Student: The target is FMN reductase from Prauserella marina: MTEDPPFGLVLYLTGGSSLGCVTSTRAIKVLGIGGSLREGSQSERALRVALAGAAEAGAHTTAITASGLDLPFFDAGVTDRSNKAIELIEAIREADGLIIGSPGYHGALSGLVKNALDYAEDLRSDRRPYLEGRAVGLVAVAFGWQAAVGTLNQLRTITHALRGWPTPLGGAVNSAEVKFDDIGGASEEKVVNTLRLIGRQVAEFAVAQGRV

The starting design is a minibinder of 74 residues: MTEAEKDRVEQLEEMMENLEEYIPHQKERVEEYKPWENSDDEDERERYRNGKKRLAYAIRLYDKYEAEYEELLS

Backbone model:
Amino acid sequence: MTEDPPFGLVLYLTGGSSLGCVTSTRAIKVLGIGGSLREGSQSERALRVALAGAAEAGAHTTAITASGLDLPFFDAGVTDRSNKAIELIEAIREADGLIIGSPGYHGALSGLVKNALDYAEDLRSDRRPYLEGRAVGLVAVAFGWQAAVGTLNQLRTITHALRGWPTPLGGAVNSAEVKFDDIGGASEEKVVNTLRLIGRQVAEFAVAQGRV
Amino acid sequence: MTEAEKDRVEQLEEMMENLEEYIPHQKERVEEYKPWENSDDEDERERYRNGKKRLAYAIRLYDKYEAEYEELLS
Repeated sequence: MTEDPPFGLVLYLTGGSSLGCVTSTRAIKVLGIGGSLREGSQSERALRVALAGAAEAGAHTTAITASGLDLPFFDAGVTDRSNKAIELIEAIREADGLIIGSPGYHGALSGLVKNALDYAEDLRSDRRPYLEGRAVGLVAVAFGWQAAVGTLNQLRTITHALRGWPTPLGGAVNSAEVKFDDIGGASEEKVVNTLRLIGRQVAEFAVAQGRV
Repeated sequence: MTEAEKDRVEQLEEMMENLEEYIPHQKERVEEYKPWENSDDEDERERYRNGKKRLAYAIRLYDKYEAEYEELLS
């Protein structure tokens, strides 16, 4: 018997991720959506920690944050989308998984993040409509534990309604106790580890779905 | 039990609870797609197969987490 399968194939089929063999398979694409219109918000920083977890698991990550979320209010009757809306819609279409990070406002996710998610309606006729076939990592950052959990629960409900798979682990972050820095850390290492695990779950789902 | 083990037990309880919520939703979707099992349309057949694959994955994860949970509590 000649050569085994291409480099890396045997290792990733067994769940071992040895870096000794690397082969050409299309990288898993994980899209982050979230934060506020202000660059470097706490929810954006939390989202980027979870994205780092997906990247550590081998995903190619991108994010639509800050000015990328400055979208017209979603209107189902409009078909002439702005360039930013087209970019968002195409990024979701191409994604194998998502991570959504939102601040908690008044018991819910922000209107900004909700508006971005409403654009998934434009995928309604796709082979994978809405978010179907994609895992979705969810991160809520709010002042107070009840606010963070409530926001996370709303994100889970929206994800189910959009036919996405919300990862088993969710990120409810109480901003009264946790602050994120601009280099991928936070005042509580346990929170960083949890967010990274969420990102890993997103990447692992995509692998399990046979995206190759 | 160590603090790390206690933290992991709490994570496992959360993850199992969330999978218990998801699995019925996914079962319902598999039933919705079941008429497409033998459809002439490849996209419809694929939707049914992928729906079953997602359900099976969620069940395997639940069993994996439950086994780890039992071991930590033993």

Where do they meet?

Tutor: The binder's first helix runs along the target's Arg156, His160 and the loop from Arg163 to Gly170. Its second helix reaches Trp165 in that loop, another loop around Arg127, and the helix carrying Phe205 and Gln209. Residues numbered above 74 always belong to the target. Every structure, gain, loss and tie here is a computational estimate, with nothing measured.

Student: Call the best design so far the parent. Its Glu14 hydrogen-bonds to the backbone of Gly170. What does tryptophan in place of Glu14 do to target engagement?

Tutor: Engagement is predicted to be far weaker, and no reliable binding arrangement emerges. Losing the backbone bond, adding a bulky ring, or both could be responsible.

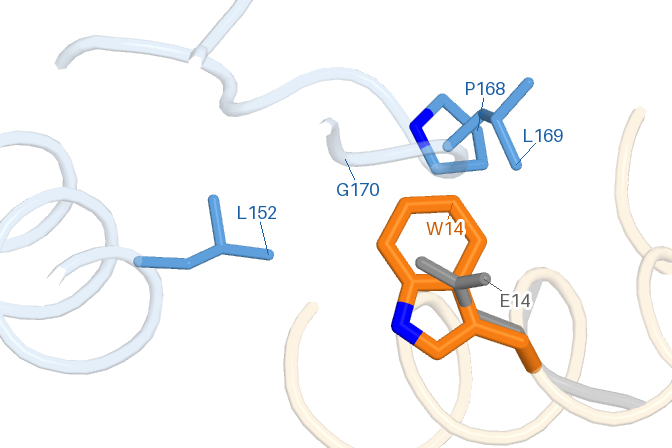
Tryptophan in place of Glu14, overlaid on the parent's pose near Leu169 and Gly170, with the old side chain gray, the new one orange and target residues blue. Throughout, dashed lines are the polar contacts of just the one model drawn; the text counts only contacts that most of the models share.

Student: With phenylalanine in place of Glu14, at that same Gly170 contact, does the candidate bind more tightly than the parent?

Tutor: No, predicted binding is far weaker, again without a trustworthy pose. Neither aromatic side chain accepts a hydrogen bond as a carboxylate does, which may explain both results.

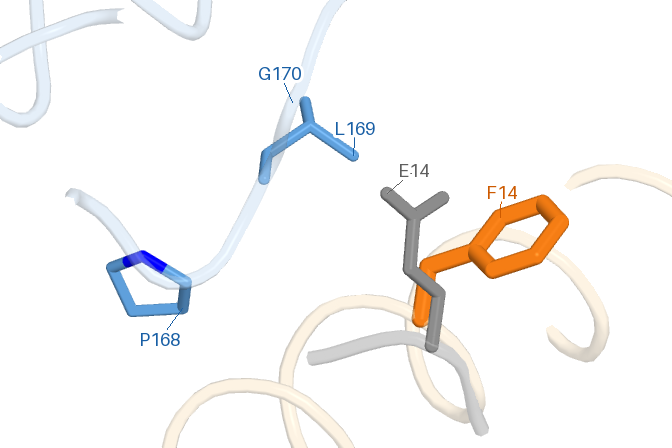
Phenylalanine in place of Glu14, overlaid on the parent's pose beside Pro168, Leu169 and Gly170.

Student: Take alanine in place of Met15, aspartate in place of Asn18, valine in place of Leu19 and methionine in place of Arg29. The first three originals rest against Pro168, Asn18 also bonds to its backbone, and Arg29 lies against Arg163. Is this an upgrade?

Tutor: No, it's a large predicted downgrade, and the binder cannot be placed with confidence. Shrinking the hydrophobic cover over Pro168 may outweigh any relief of repulsion between the arginines, though no single edit can be blamed.

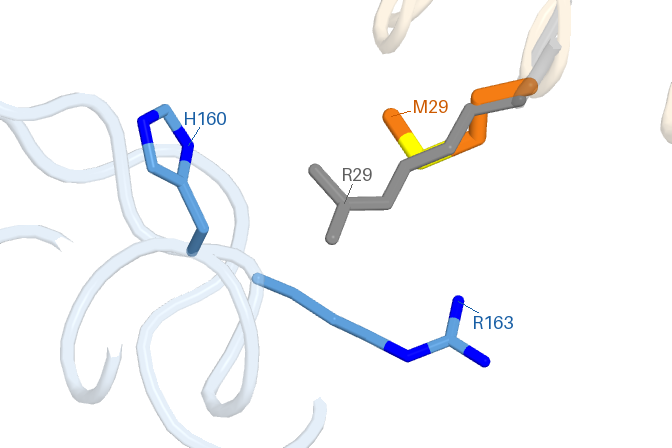
Methionine in place of Arg29, overlaid on the parent's pose near His160 and Arg163.

Student: Predict the effect of glutamine in place of Arg8, glutamate in place of Gln11, lysine in place of Arg29 and isoleucine in place of Ala58. Arg8 and Gln11 graze Leu197, Arg29 meets Arg163, and Ala58 brushes Trp165.

Tutor: Expect much weaker engagement. Glu11 meets Leu169 and bonds to Thr194, and Ile58 presses against Trp165, but Gln8 and Lys29 make no lasting contact. Asn18 loses its packing, and Glu14 replaces Glu21 as Arg156's salt-bridge partner. The new contacts may come at the cost of the first helix's fit.

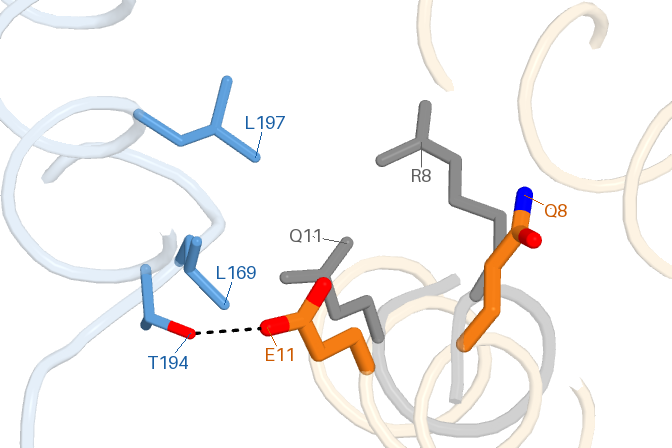
Glutamate in place of Gln11 and glutamine in place of Arg8, with Leu169, Thr194 and Leu197.

Student: Ser39, in the binder's loop, has no stable target contact. Does glycine in place of Ser39 tighten binding?

Tutor: No, predicted binding is essentially unchanged. Glycine also stays clear of the target, and its flexibility seems to matter little.

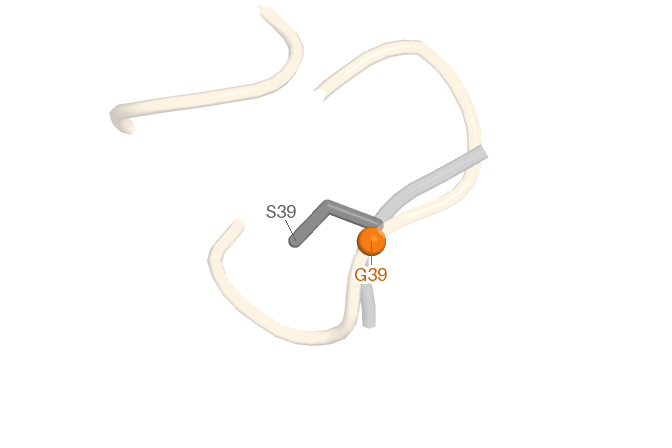
Glycine in place of Ser39, with no target residue close enough to show.

Student: Consider isoleucine in place of Gln11, phenylalanine in place of Tyr22, aspartate in place of Glu44 and phenylalanine in place of Arg54. Gln11 skims Leu169, Tyr22 meets His160 and Trp165, Glu44 has no steady partner, and Arg54 forms a salt bridge with Glu132. An upgrade?

Tutor: No, it's a predicted downgrade. Both phenylalanines contact Trp165, but the binder's Tyr57 and Leu61 lose it, and position 54's salt bridge disappears. Perhaps the new rings merely displace useful packing.

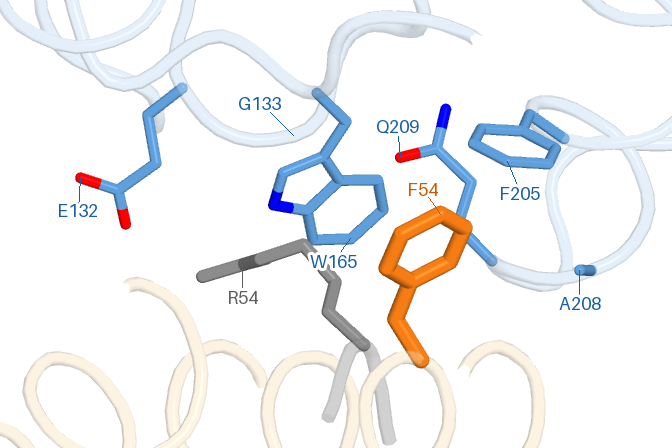
Phenylalanine in place of Arg54, with Glu132, Trp165, Phe205 and Gln209.

Student: Gln26, on the first helix, makes no lasting target contact. What should aspartate in place of Gln26 do?

Tutor: Expect stronger engagement, so this becomes the parent. Asp26 hydrogen-bonds to Trp165, plausibly because its short carboxylate suits the indole NH. Leu19 also reaches Trp165, while Tyr22 leaves that ring for Arg156, which loses its salt bridge with Glu21. That rearrangement may contribute.

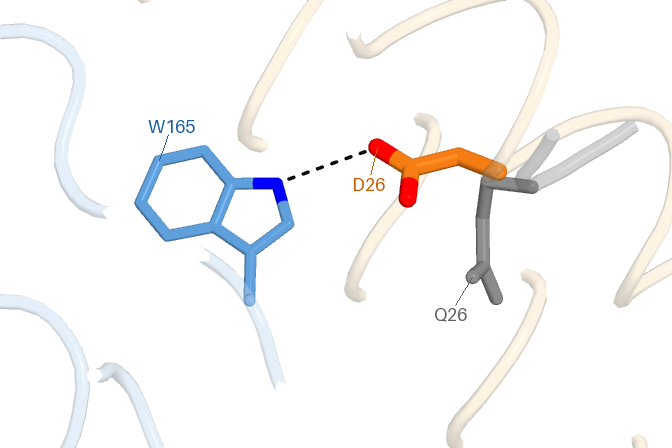
Aspartate in place of Gln26, beside Trp165.

Student: In this parent, Gln11 rests against Leu169. Does methionine in place of Gln11 make it bind more tightly?

Tutor: No, modelled binding stays about level, so Gln11 remains. Methionine touches both Leu169 and Leu197, but extra hydrophobic contact here apparently adds little.

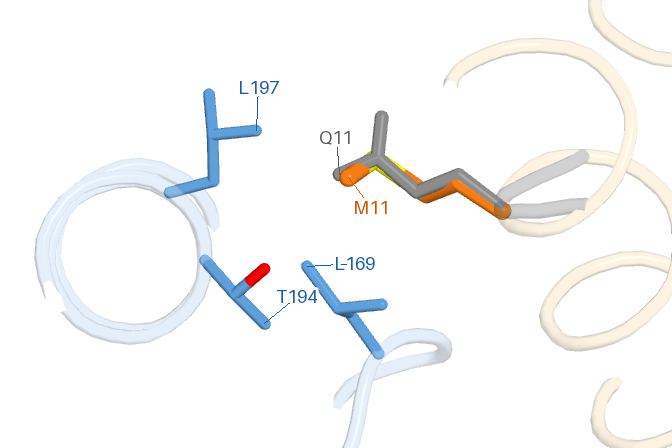
Methionine in place of Gln11, with Leu169, Thr194 and Leu197.

Student: What about alanine in place of Arg8, aspartate in place of Glu14, isoleucine in place of Met15 and methionine in place of Asp43? The originals respectively graze Leu197, bond to Gly170, cover Pro168 and Leu169, and pair with Arg127. Is that an upgrade?

Tutor: No, it's a computed downgrade. Ile15 keeps the packing, but Asp14 misses Gly170, and Met43 touches Arg127 without a salt bridge. Aspartate may be too short for the backbone bond, although these edits aren't separated.

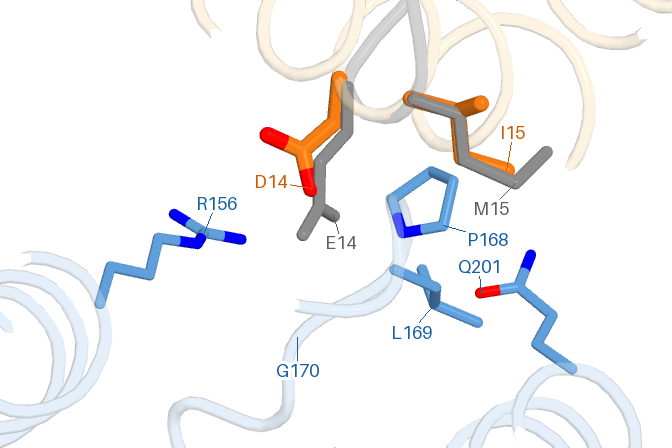
Isoleucine in place of Met15 and aspartate in place of Glu14, with Pro168, Leu169 and Gly170.

Student: Predict the consequence of phenylalanine in place of Tyr22, lysine in place of both Glu46 and Arg47, and threonine in place of Arg54. Tyr22 bonds to Arg156 and Thr167, and Glu46 pairs with Arg127. Arg47 bonds to the backbone at Asp126 and Arg127, and Arg54 now does so at Arg163 and Gly164.

Tutor: Little change in engagement is expected, and the parent stays. Most of those polar links vanish, but Lys47 holds Arg127's backbone, Thr54 bonds to Gln209, and Glu32 pairs with Arg163. Gains and losses may cancel.

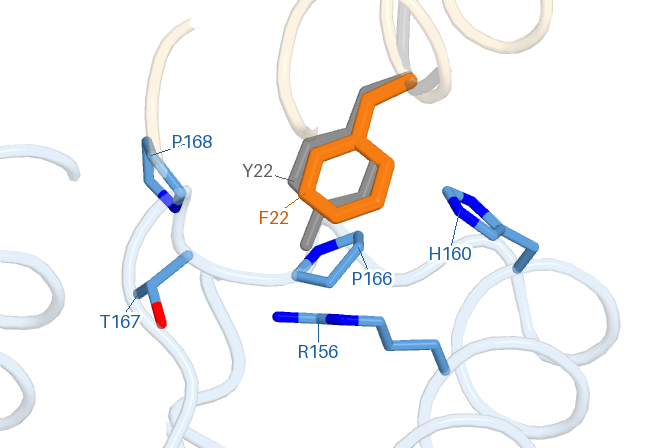
Phenylalanine in place of Tyr22, with Arg156, His160, Pro166 and Thr167.

Student: Glu68, on the second helix, has no regular target partner. Is binding tighter with glutamine in place of Glu68?

Tutor: No, it is predicted to be much the same. Glutamine finds no partner either, so this charge seems unimportant to the interface.

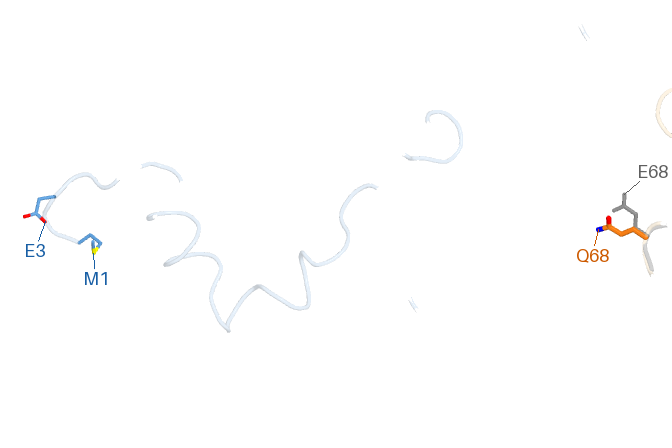
Glutamine in place of Glu68, with the target's Met1 and Glu3.

Student: Besides its backbone bonds, Arg54 leans on Trp165 and Phe205. Is tryptophan in place of Arg54 an upgrade?

Tutor: No, it's a predicted sideways move. Trp54 lies against Glu132, Gly133 and Phe205 and bonds to Gln209, while Arg47 trades its backbone bonds for a salt bridge with Glu132. This patch seems to accept quite different side chains.

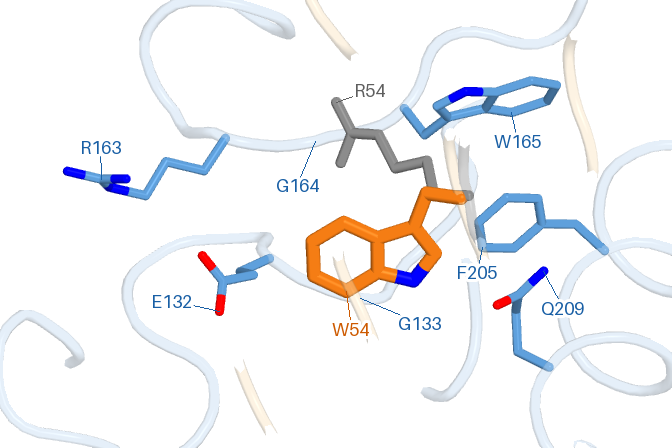
Tryptophan in place of Arg54, with Glu132, Gly133, Trp165, Phe205 and Gln209.

Student: Asn50, on the second helix, only just reaches Gln209. What follows from serine in place of Asn50?

Tutor: Computed engagement hardly moves, so the edit isn't kept. Ser50 hydrogen-bonds to Gln209, but Glu46 loses Arg127 and Gln11 loses Leu169, possibly offsetting that gain.

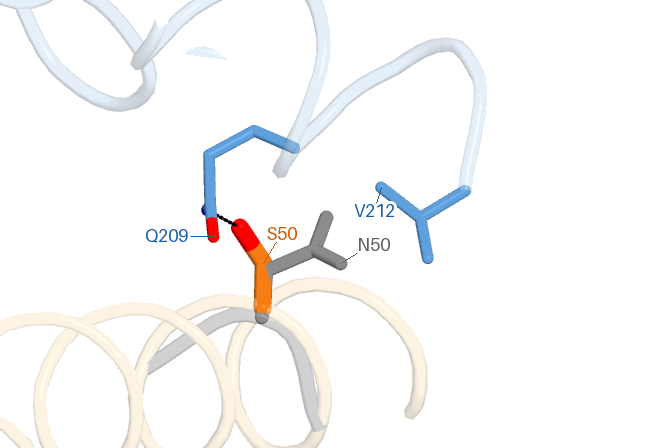
Serine in place of Asn50, with Gln209 and Val212.

Student: Now take leucine in place of Met15, phenylalanine in place of Leu19, isoleucine in place of Tyr22 and alanine in place of Leu72. Met15 and Leu19 cover Pro168, Tyr22 bonds to Arg156 and Thr167, and Leu72 is off the interface. Does this candidate bind more tightly?

Tutor: No, modelled binding is weaker. Pro168 stays covered, but Ile22 offers only nonpolar contact, Glu14 loses Gly170, and Tyr65 leaves Pro168. Reshaping this hydrophobic cluster may unsettle the contacts around it.

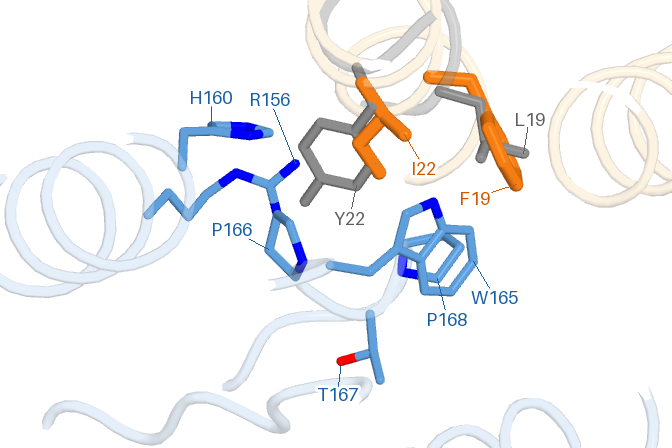
Isoleucine in place of Tyr22 and phenylalanine in place of Leu19, with Arg156, Trp165 and Pro168.

Student: Suppose we have phenylalanine in place of Tyr22, glutamine in place of Asp26, isoleucine in place of Arg47 and tryptophan in place of Arg54. The originals bond to Arg156, Trp165, the Arg127 loop and the Arg163 loop, respectively. An upgrade?

Tutor: No, it's a large predicted downgrade. All those bonds go, although both new rings touch Trp165. Phe22 and Trp54 each appear in a neutral candidate, so suspicion falls on undoing Asp26, losing Arg47, or the combination.

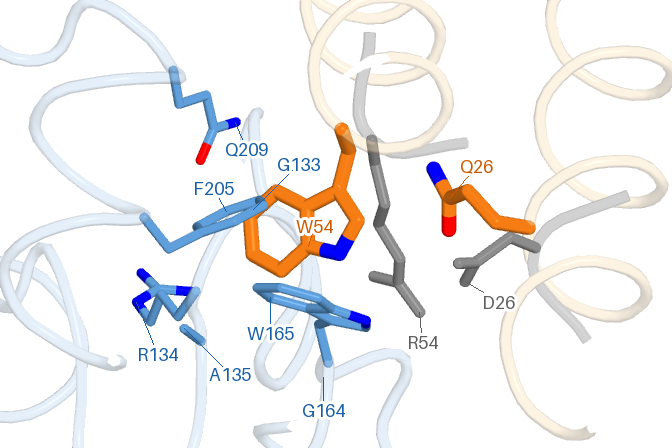
Tryptophan in place of Arg54 and glutamine in place of Asp26, with Trp165, Phe205 and Gln209.

Student: Predict the result of asparagine in place of Tyr22, serine in place of Asn50, isoleucine in place of Arg54 and serine in place of Ala58. Tyr22 lies among Arg156, His160 and Pro166, Asn50 grazes Gln209, and Arg54 and Ala58 both touch Trp165.

Tutor: Stronger engagement is expected, making this the parent. Asn22 bonds to Arg156, His160 and Pro166's backbone, and Glu21 regains Arg156. Ile54 sits against Phe205 and Gln209, while Ser58 bonds to Trp165 as Asp26 lets go. Small polar groups may fit this loop well, but the credit belongs to the set; only Ser50 has a separate result, and that is neutral.

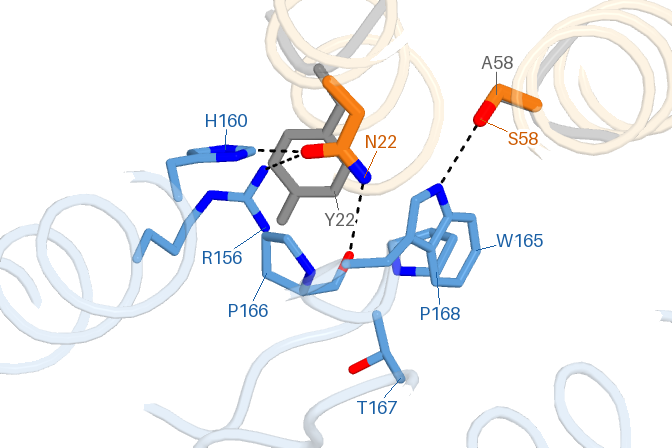
Asparagine in place of Tyr22 and serine in place of Ala58, with Arg156, His160, Trp165 and Pro166.

Student: Asp43 forms a salt bridge with Arg127. Does glutamate in place of Asp43 give tighter binding?

Tutor: No, predicted binding is about the same, and Asp43 stays. Glu43 touches Arg127 without the salt bridge, suggesting that this pairing contributes little.

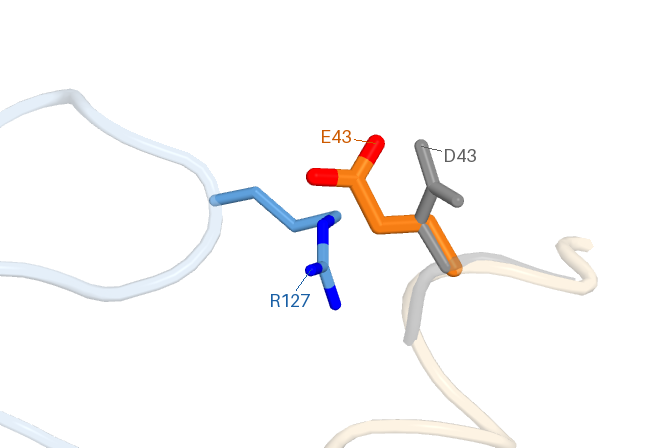
Glutamate in place of Asp43, beside Arg127.

Student: Consider leucine in place of Glu14, isoleucine in place of Leu19, arginine in place of Glu32 and valine in place of Leu61. Glu14 bonds to Gly170, Glu32 pairs with Arg163, and Leu19 covers Trp165 and Pro168, which Leu61 brushes. Is it an upgrade?

Tutor: No, it's a large computed downgrade, and the binder sits differently. Leu14 meets Trp145, Gln146 and Val149, Ile19 only grazes Arg156, Val61 meets Leu169, and Arg32 has no steady partner. Removing the backbone bond and putting a positive charge opposite Arg163 may both disfavor the parent's pose.

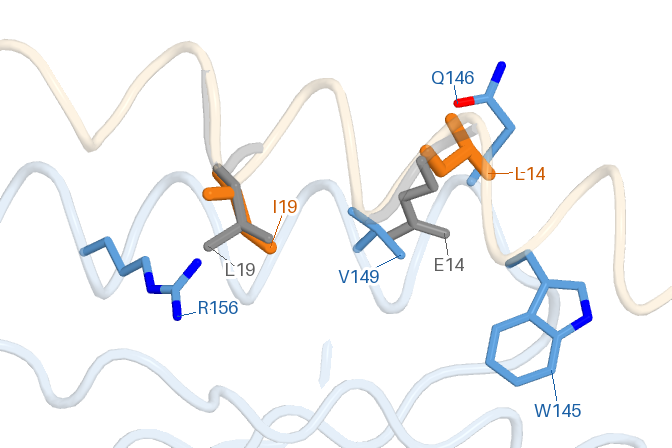
Leucine in place of Glu14 and isoleucine in place of Leu19, with the parent overlaid on the new pose near Trp145, Gln146, Val149 and Arg156.

Student: Which design comes out best overall?

Tutor: The one carrying Asn22, Asp26, Ser50, Ile54 and Ser58, which has a confidently modelled interface and is predicted to bind far better than the start: MTEAEKDRVEQLEEMMENLEENIPHDKERVEEYKPWENSDDEDERERYRSGKKILAYSIRLYDKYEAEYEELLS

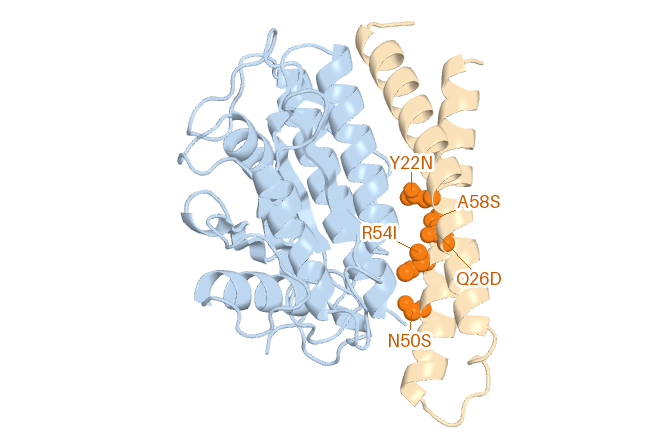
The final complex, with the target pale blue, the binder pale orange and side chains that differ from the start as orange spheres.

Student: So what does this target want from a binder?

Tutor: The predictions favor hydrophobic cover and well-placed hydrogen bonds along the loop from Trp165 to Gly170. Met15, Leu19 and Tyr65 cover Pro168, and Tyr57 spans Trp165 and Phe205. Glutamate at 14 and asparagines at 18 and 22 engage the loop's backbone. Trp165 seems to want a polar partner too, either Ser58 or Asp26, the only edit with a predicted gain on its own.

Around that core, acidic residues at 21, 32 and 43 face target arginines, though the salt bridge at 43 appears dispensable. Position 54 tolerates several side chains that reach Phe205, while single edits at 11, 39, 50 and 68 make little difference.

The predictions argue most directly against aromatic residues at 14. Less certainly, because those edits come in groups, they disfavor reshaping the cluster over Pro168 or exchanging several hydrogen-bonding side chains for nonpolar ones.